Interviewer: The target is a DUF551 domain-containing protein from Alphaproteobacteria: MGWNFNMDEAPRGHTEIRQRTVKNGAVAEYEHHVPARIIAAGNDGVVTVSRWLPKEGRWNMYSKDTPPMAWQPWPDHPEKTND

The starting antibody Fv is: VH: EVQLQQSGAELVRPGALVKLSCKASGFTFTDYLMHWVKQRPEQGLEWIGWIMPINGIPIYDPRFRGKASITADTSSNTAYLQLSSLTSEDAAVYYCATSTFSTPGLLEYWGQGTTLTVSA VL: DIQMTQSPSSLFASLGGKVTITCKASQDIENELAWFQHKPGKGPRLLIHYASTLEPGIPSRFSGSGSGRDYSFSISNLEPEDIATYYCLQYLFHATFGGGTKLEIK

The predicted pose of the binder on its target:
Amino acid sequence: MGWNFNMDEAPRGHTEIRQRTVKNGAVAEYEHHVPARIIAAGNDGVVTVSRWLPKEGRWNMYSKDTPPMAWQPWPDHPEKTND
Amino acid sequence: EVQLQQSGAELVRPGALVKLSCKASGFTFTDYLMHWVKQRPEQGLEWIGWIMPINGIPIYDPRFRGKASITADTSSNTAYLQLSSLTSEDAAVYYCATSTFSTPGLLEYWGQGTTLTVSA
Amino acid sequence: DIQMTQSPSSLFASLGGKVTITCKASQDIENELAWFQHKPGKGPRLLIHYASTLEPGIPSRFSGSGSGRDYSFSISNLEPEDIATYYCLQYLFHATFGGGTKLEIK
């Protein structure tokens, strides 16, 4: 299968600026992280589902010091397939 | 409608190997994930792992690595669970289940279960 | 590796009464928690997903709540058909079941 060994190319999600109304009726802005899911393989050959944790600087299920060795994109939503 | 039809009960000897099957119908097999779950009396439900039939990639709970092997055959819409080196700890009811790629861990539809007995 | 601690392991309750079951996750699971009913001889039945969303056809006497690491499931107005074992399931990345709660009704 087509494993990508460059983890720098793996999607990490993105940050959006969103708004909410606070108690005095004013609008406050805040950051919201929208994650991206990947299929990840570790150095031991174990395959997991993972996503980037920006506050921790690591991939979920992996330590900061031992990131995944390789990745594949998560399959597209079925409703986006050929019609 | 989604249906998962599991293979019949198995009686096997310790140290043997067994392969259980789960045939899917009523949906496009490659649009879903197929899971296996173990249920022993008084031990509750244990997630074994899943396979994505579209790419053939299995993922396992650490407790089942080396014990379980999950495969899928897209030509027959069937997922398989192979258990090796059977012991009395492997005697259980085994379920298959499905999920969507949107919520891959959410087991929505379930098979009827297959009872595996390991004789002394 | 997300661990789920479900309490209690067993319950006795009266018809028409109310019971509450809890699950605690080892980390924040972002409301990706489901509740299942399991009766012998059948596959488990999904009751609730995303902590509090009832599945189609599930009576409103079943409910779920919680967030972060702490989640609760309740059955009100207990009926004889509610005798079962109940499980939580986290599904943030992979799946992990809680230890289960066996419900008996007297």

Designer: All structures here are computer models, and the effects on binding are predicted from them, not measured.

Interviewer: Numbering each chain sequentially, heavy-chain M52 in CDR-H2 rests against target I39 and W74. Does M52Y make the antibody less effective at binding?

Designer: Yes, it is predicted to be far less effective. No reliable bound arrangement emerges, so I can only infer that a rigid tyrosine ring fits poorly where flexible methionine can adapt. The starting design remains the reference.

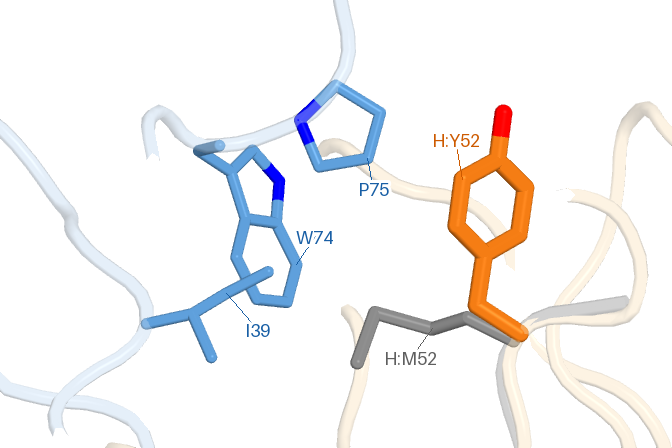
Heavy-chain M52Y laid onto the earlier pose, with the old side chain gray, the new one orange, and target I39, W74 and P75 blue. The close-ups each come from a single predicted structure, whose polar contacts are dashed; the text counts only contacts that most of the models share.

Interviewer: Heavy-chain P58, also in CDR-H2, only grazes target V47. Does P58A compromise recognition?

Designer: No, predicted recognition improves, and this mutant becomes the reference. Alanine grazes V47 too, so contacts don't explain the gain. Removing proline's backbone constraint may help its neighbours settle.

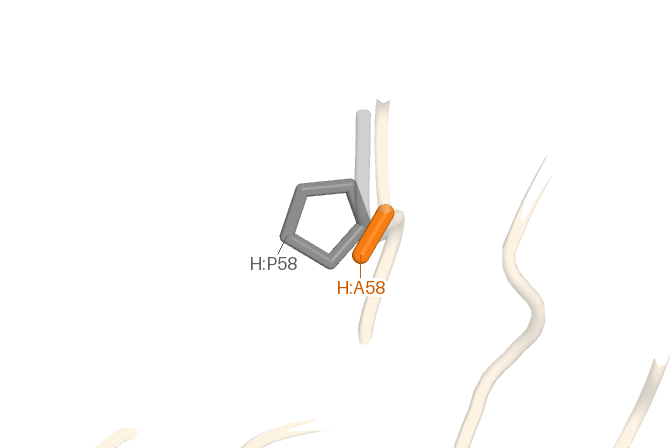
Heavy-chain P58A, with no target residue close enough to draw.

Interviewer: In CDR-H3, heavy-chain F101 lies against target W74 and P75 and makes backbone hydrogen bonds to R37 and W74. Does F101L favour or disfavour binding?

Designer: Neither, in the prediction, so the reference stays. Leucine preserves those contacts, suggesting that a hydrophobic side chain can serve here without being aromatic.

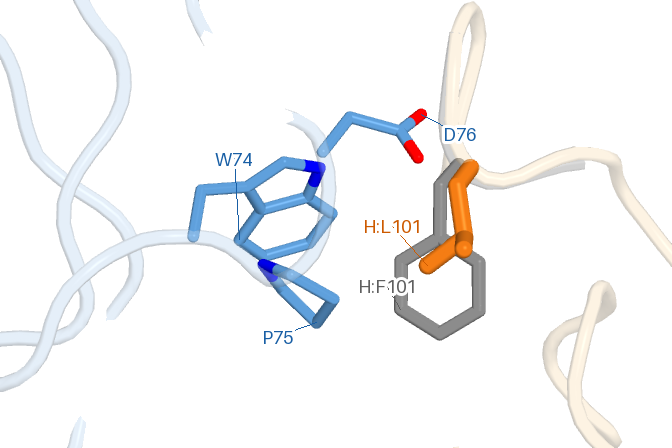
Heavy-chain F101L beside target W74, P75 and D76.

Interviewer: In CDR-L3, light-chain F93 contacts target R51 and N60, while light-chain H94 contacts target T48 and V49 and hydrogen-bonds to V49's backbone. Any binding benefit from light-chain F93N and H94G with heavy-chain F101I?

Designer: None. The combination is a predicted liability and is dropped. Isoleucine keeps the packing but loses the bond to target R37, asparagine meets target M61, and glycine makes no lasting contact. The lost hydrogen bonds may matter, but no edit is isolated.

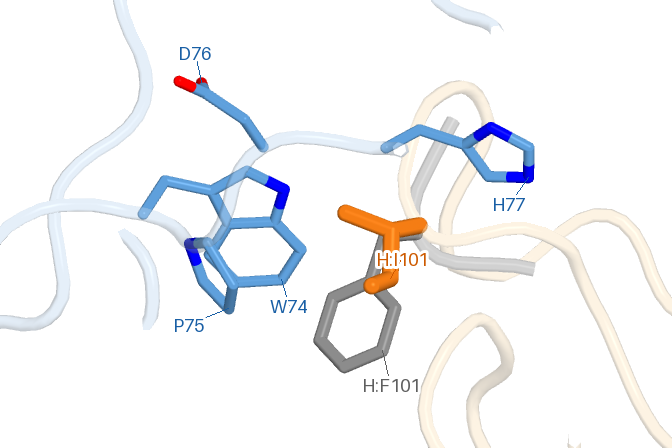
Heavy-chain F101I beside target W74, P75, D76 and H77.

Interviewer: Heavy-chain D31 in CDR-H1 touches target P78, heavy-chain I57 touches target I39, and light-chain E30 forms a salt bridge with target R51. Do heavy-chain D31V and I57T with light-chain E30D make binding less effective?

Designer: Yes, far less by prediction, so the reference holds. The complex cannot be modelled with confidence. Threonine offers less hydrophobic surface and the shorter aspartate might strain the salt bridge, though the causes can't be separated.

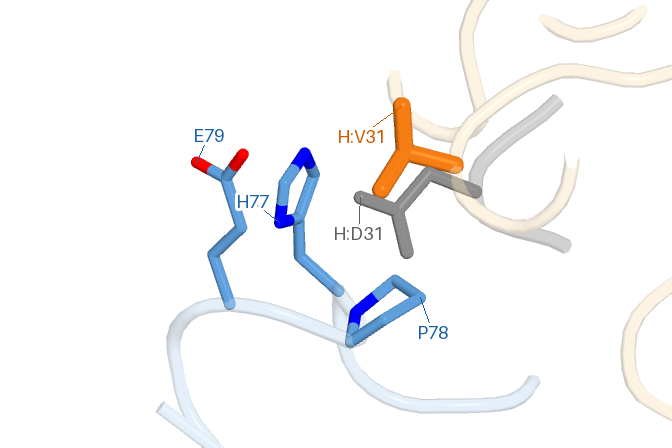
Heavy-chain D31V beside target H77, P78 and E79.

Interviewer: Heavy-chain A58 only brushes target V47. Does A58F compromise recognition?

Designer: Yes, predicted recognition suffers badly, and alanine stays. There is no dependable pose to inspect, but a bulky ring may distort a stretch of CDR-H2 that does better with a small residue.

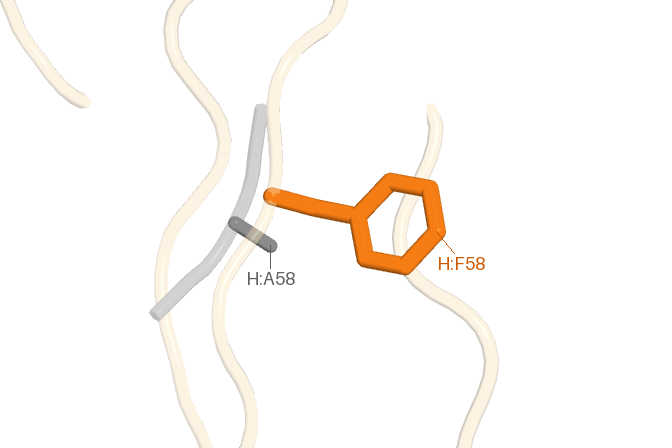
Heavy-chain A58F, with no target residue near enough to show.

Interviewer: Heavy-chain T103 in CDR-H3 has no stable contact, whereas heavy-chain D31 meets target P78 and light-chain F93 meets target R51 and N60. Comment on whether heavy-chain D31V and T103W with light-chain F93Y favour binding.

Designer: They strongly disfavour predicted binding and are not kept. The mutant finds no convincing placement. Added bulk in both CDR3 loops could crowd the interface, or the valine could be responsible.

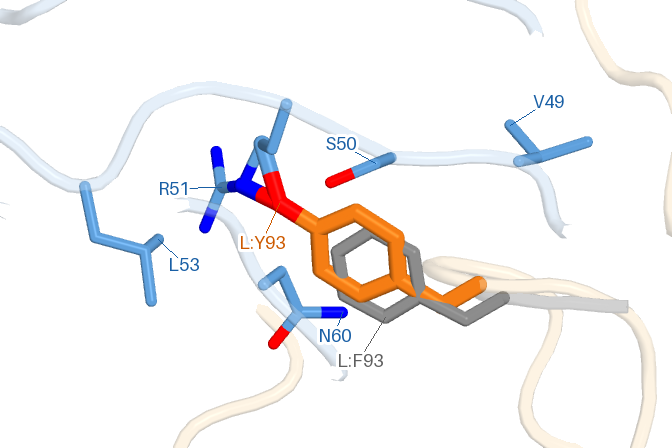
Light-chain F93Y beside target V49, S50, R51, L53 and N60.

Interviewer: Light-chain H94 sits against target T48 and V49, bonding to the latter's backbone. Any benefit from H94M?

Designer: No predicted benefit and no real harm, so histidine stays. Methionine only skims both residues and loses the hydrogen bond, which suggests that bond is dispensable.

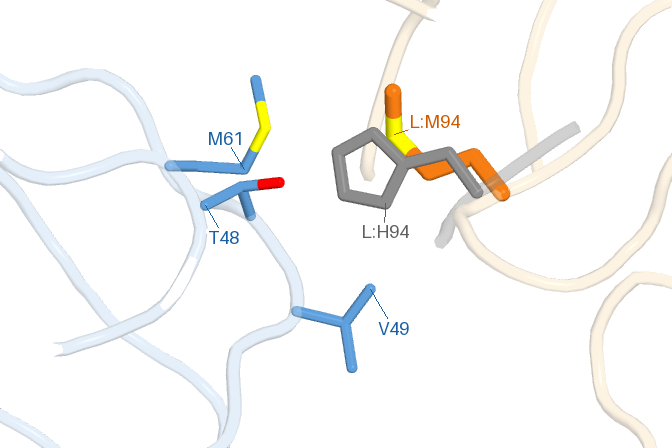
Light-chain H94M beside target T48, V49 and M61.

Interviewer: Heavy-chain P104 in CDR-H3 leans on target R37 and W74, while light-chain F93 and H94 cover target R51, N60, T48 and V49. Does heavy-chain P104Q with light-chain F93T and H94T render the antibody less effective?

Designer: Yes, computed binding is much poorer, and the reference is unchanged. No trustworthy complex emerges. Replacing three rings with polar side chains may cost both loop shape and packing.

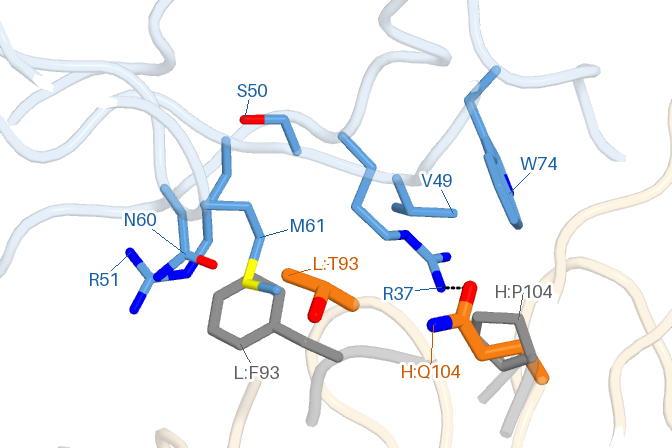
Light-chain F93T and heavy-chain P104Q amid target R37, V49, R51, N60 and W74.

Interviewer: Heavy-chain D31 rests on target P78. Does D31G compromise recognition?

Designer: No, modelled recognition improves, making this the reference. Glycine only brushes target H77 and P78, but heavy-chain T28 now packs against target H77 and hydrogen-bonds to E79, and heavy-chain F101 reaches target D76. Removing the side chain probably lets CDR-H1 settle closer.

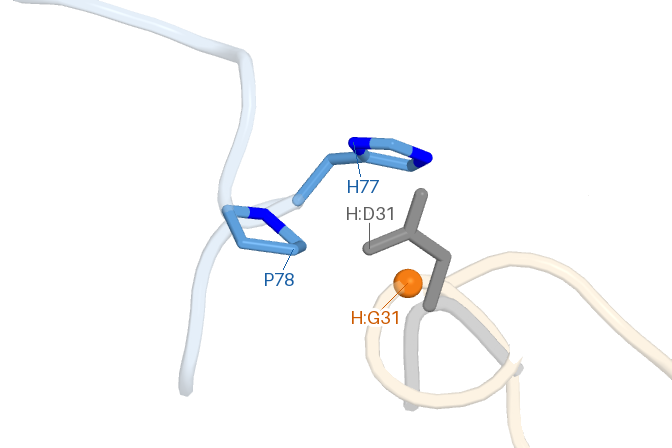
Heavy-chain D31G beside target H77 and P78.

Interviewer: Given those contacts with target H77 and E79, does heavy-chain T28S favour or disfavour binding?

Designer: It disfavours predicted binding, so threonine stays. Serine keeps the bond to E79 but loses H77, and heavy-chain F101 loses target D76. Threonine's methyl group seems to supply useful packing in this setting.

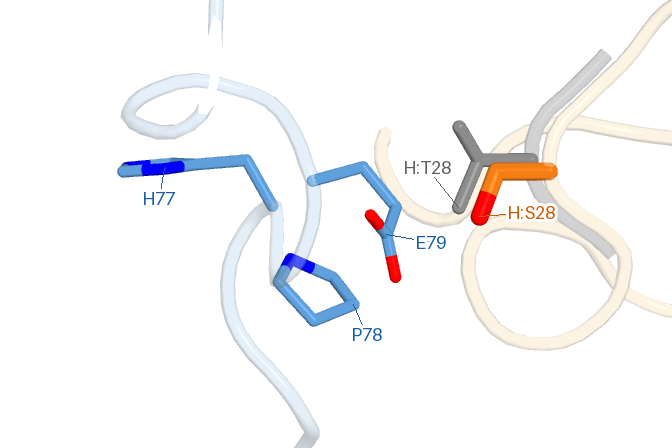
Heavy-chain T28S beside target H77, P78 and E79.

Interviewer: Heavy-chain G31 lightly touches target H77 and P78, as heavy-chain L33 does target W74 and light-chain L92 does target R51. Any benefit from heavy-chain G31H and L33V with light-chain L92V?

Designer: None. They are a large predicted liability and are discarded. The pose is too uncertain to assign blame, although histidine may fill the room that glycine frees.

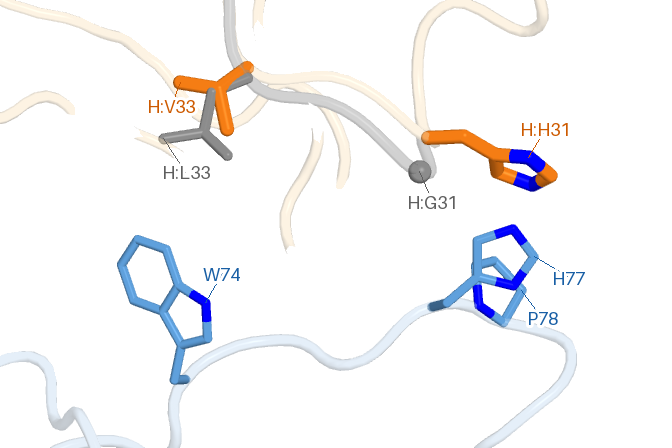
Heavy-chain G31H and L33V beside target W74, H77 and P78.

Interviewer: In this reference, heavy-chain G31 skims target H77 and P78, heavy-chain I54 contacts target P75 and P78, and light-chain F93 contacts target M61. Do heavy-chain G31R and I54E with light-chain F93N make binding less effective?

Designer: Yes, it is expected to be weaker, so the reference stands. Asparagine hydrogen-bonds to target R51 and N60, and light-chain H94 gains target M61. However, the new arginine and glutamate make no steady contact, and the contacts gained with glycine disappear. Those losses plausibly outweigh the gains.

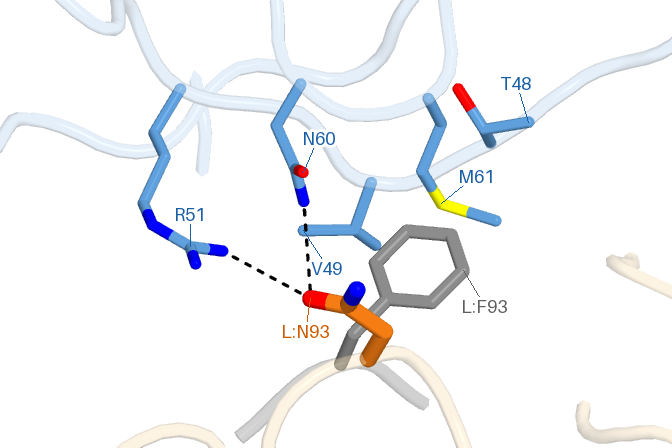
Light-chain F93N beside target T48, V49, R51, N60 and M61.

Interviewer: Heavy-chain T28 engages target H77 and E79, heavy-chain S102 makes a backbone hydrogen bond to target R37, and light-chain H94 meets target T48 and V49. Do heavy-chain T28R and S102E with light-chain H94Y compromise recognition?

Designer: Yes, severely in the prediction, and none is kept. Arginine trades threonine's contacts for target P78. Tyrosine holds target V49 but loses T48. Glutamate keeps the backbone bond and adds a salt bridge to target K80, apparently too little to compensate.

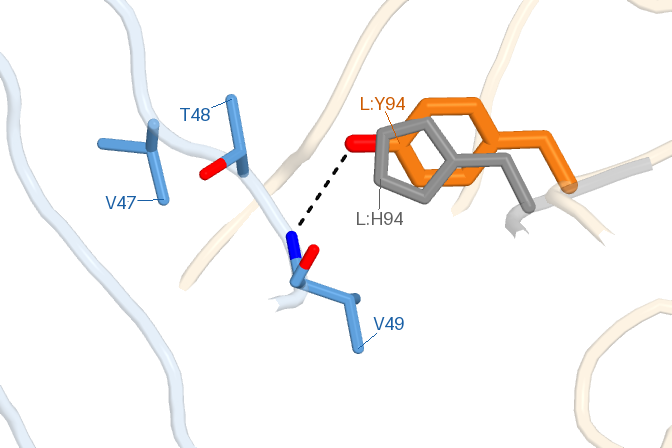
Light-chain H94Y beside target V47, T48 and V49.

Interviewer: Heavy-chain G31 just reaches target H77 and P78. Comment on whether G31S favours or disfavours binding.

Designer: It disfavours computed binding, so glycine stays. Serine packs against P78, but heavy-chain T28 loses target H77 and E79, and heavy-chain F101 loses target D76. That resembles the arrangement with aspartate, suggesting that even a small side chain hinders the closer fit.

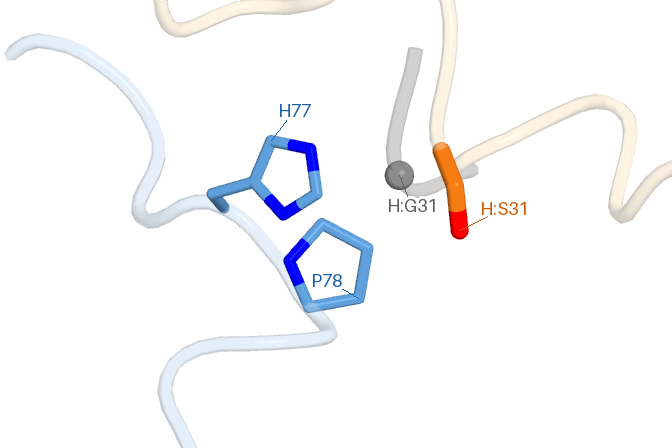
Heavy-chain G31S beside target H77 and P78.

Interviewer: Heavy-chain Y32 in CDR-H1 grazes target H77, heavy-chain F101 lies along target W74 through H77, and light-chain F93 touches target M61. Any benefit from heavy-chain Y32L and F101L with light-chain F93N?

Designer: Yes, a predicted benefit, and this becomes the reference. Light-chain N93 keeps M61 and adds a hydrogen bond to target N60. On the heavy chain, L32 has no stable contact, and L101 keeps its backbone bonds and packing except with target D76. Heavy-chain T28 and W50 lose target H77 and W74, respectively. The new hydrogen bond may help, but F93N also appears in poorer mutants, so the credit belongs to the combination.

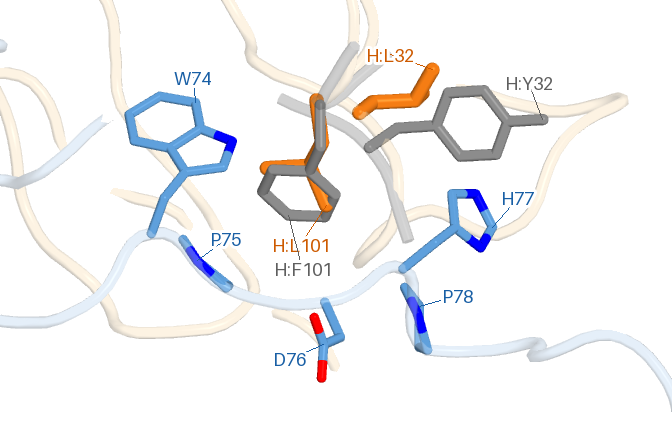
Heavy-chain F101L and Y32L beside target W74, P75, D76, H77 and P78.

Interviewer: Which design comes out best overall?

Designer: The one carrying heavy-chain D31G, Y32L, P58A and F101L with light-chain F93N. Its predicted binding is far better than the starting design's, with moderate confidence in the modelled interface. Its sequence is: VH: EVQLQQSGAELVRPGALVKLSCKASGFTFTGLLMHWVKQRPEQGLEWIGWIMPINGIAIYDPRFRGKASITADTSSNTAYLQLSSLTSEDAAVYYCATSTLSTPGLLEYWGQGTTLTVSA VL: DIQMTQSPSSLFASLGGKVTITCKASQDIENELAWFQHKPGKGPRLLIHYASTLEPGIPSRFSGSGSGRDYSFSISNLEPEDIATYYCLQYLNHATFGGGTKLEIK

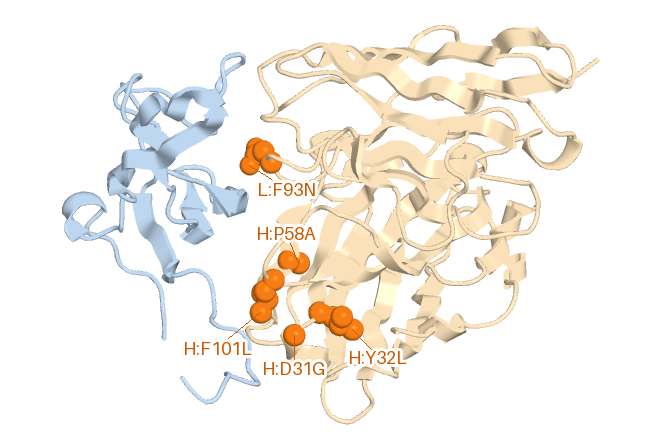
The whole final complex, with the target pale blue, the binder pale orange and side chains that differ from the start as orange spheres.

Interviewer: What does this target want from a binder?

Designer: The predictions favour hydrophobic cover over target I39, W74 and P75, supplied by heavy-chain M52, I54, I57, P104 and leucine or phenylalanine at 101. Heavy-chain 101 and S102 add backbone hydrogen bonds to target R37. Heavy-chain W50, I59 and R65 line the target strand from V46 to V49, joined by light-chain H94, where methionine is tolerated. Polar partners complete the interface, with light-chain E30 facing target R51 and light-chain N93 facing target N60.

They also favour small residues at the margins: glycine at heavy-chain 31 and alanine at 58. They argue against aromatic bulk at heavy-chain 52 or 58, restoring a side chain at 31, and trimming T28 to serine. An extra salt bridge or hydrogen bond does not ensure better predicted binding when packing is lost elsewhere.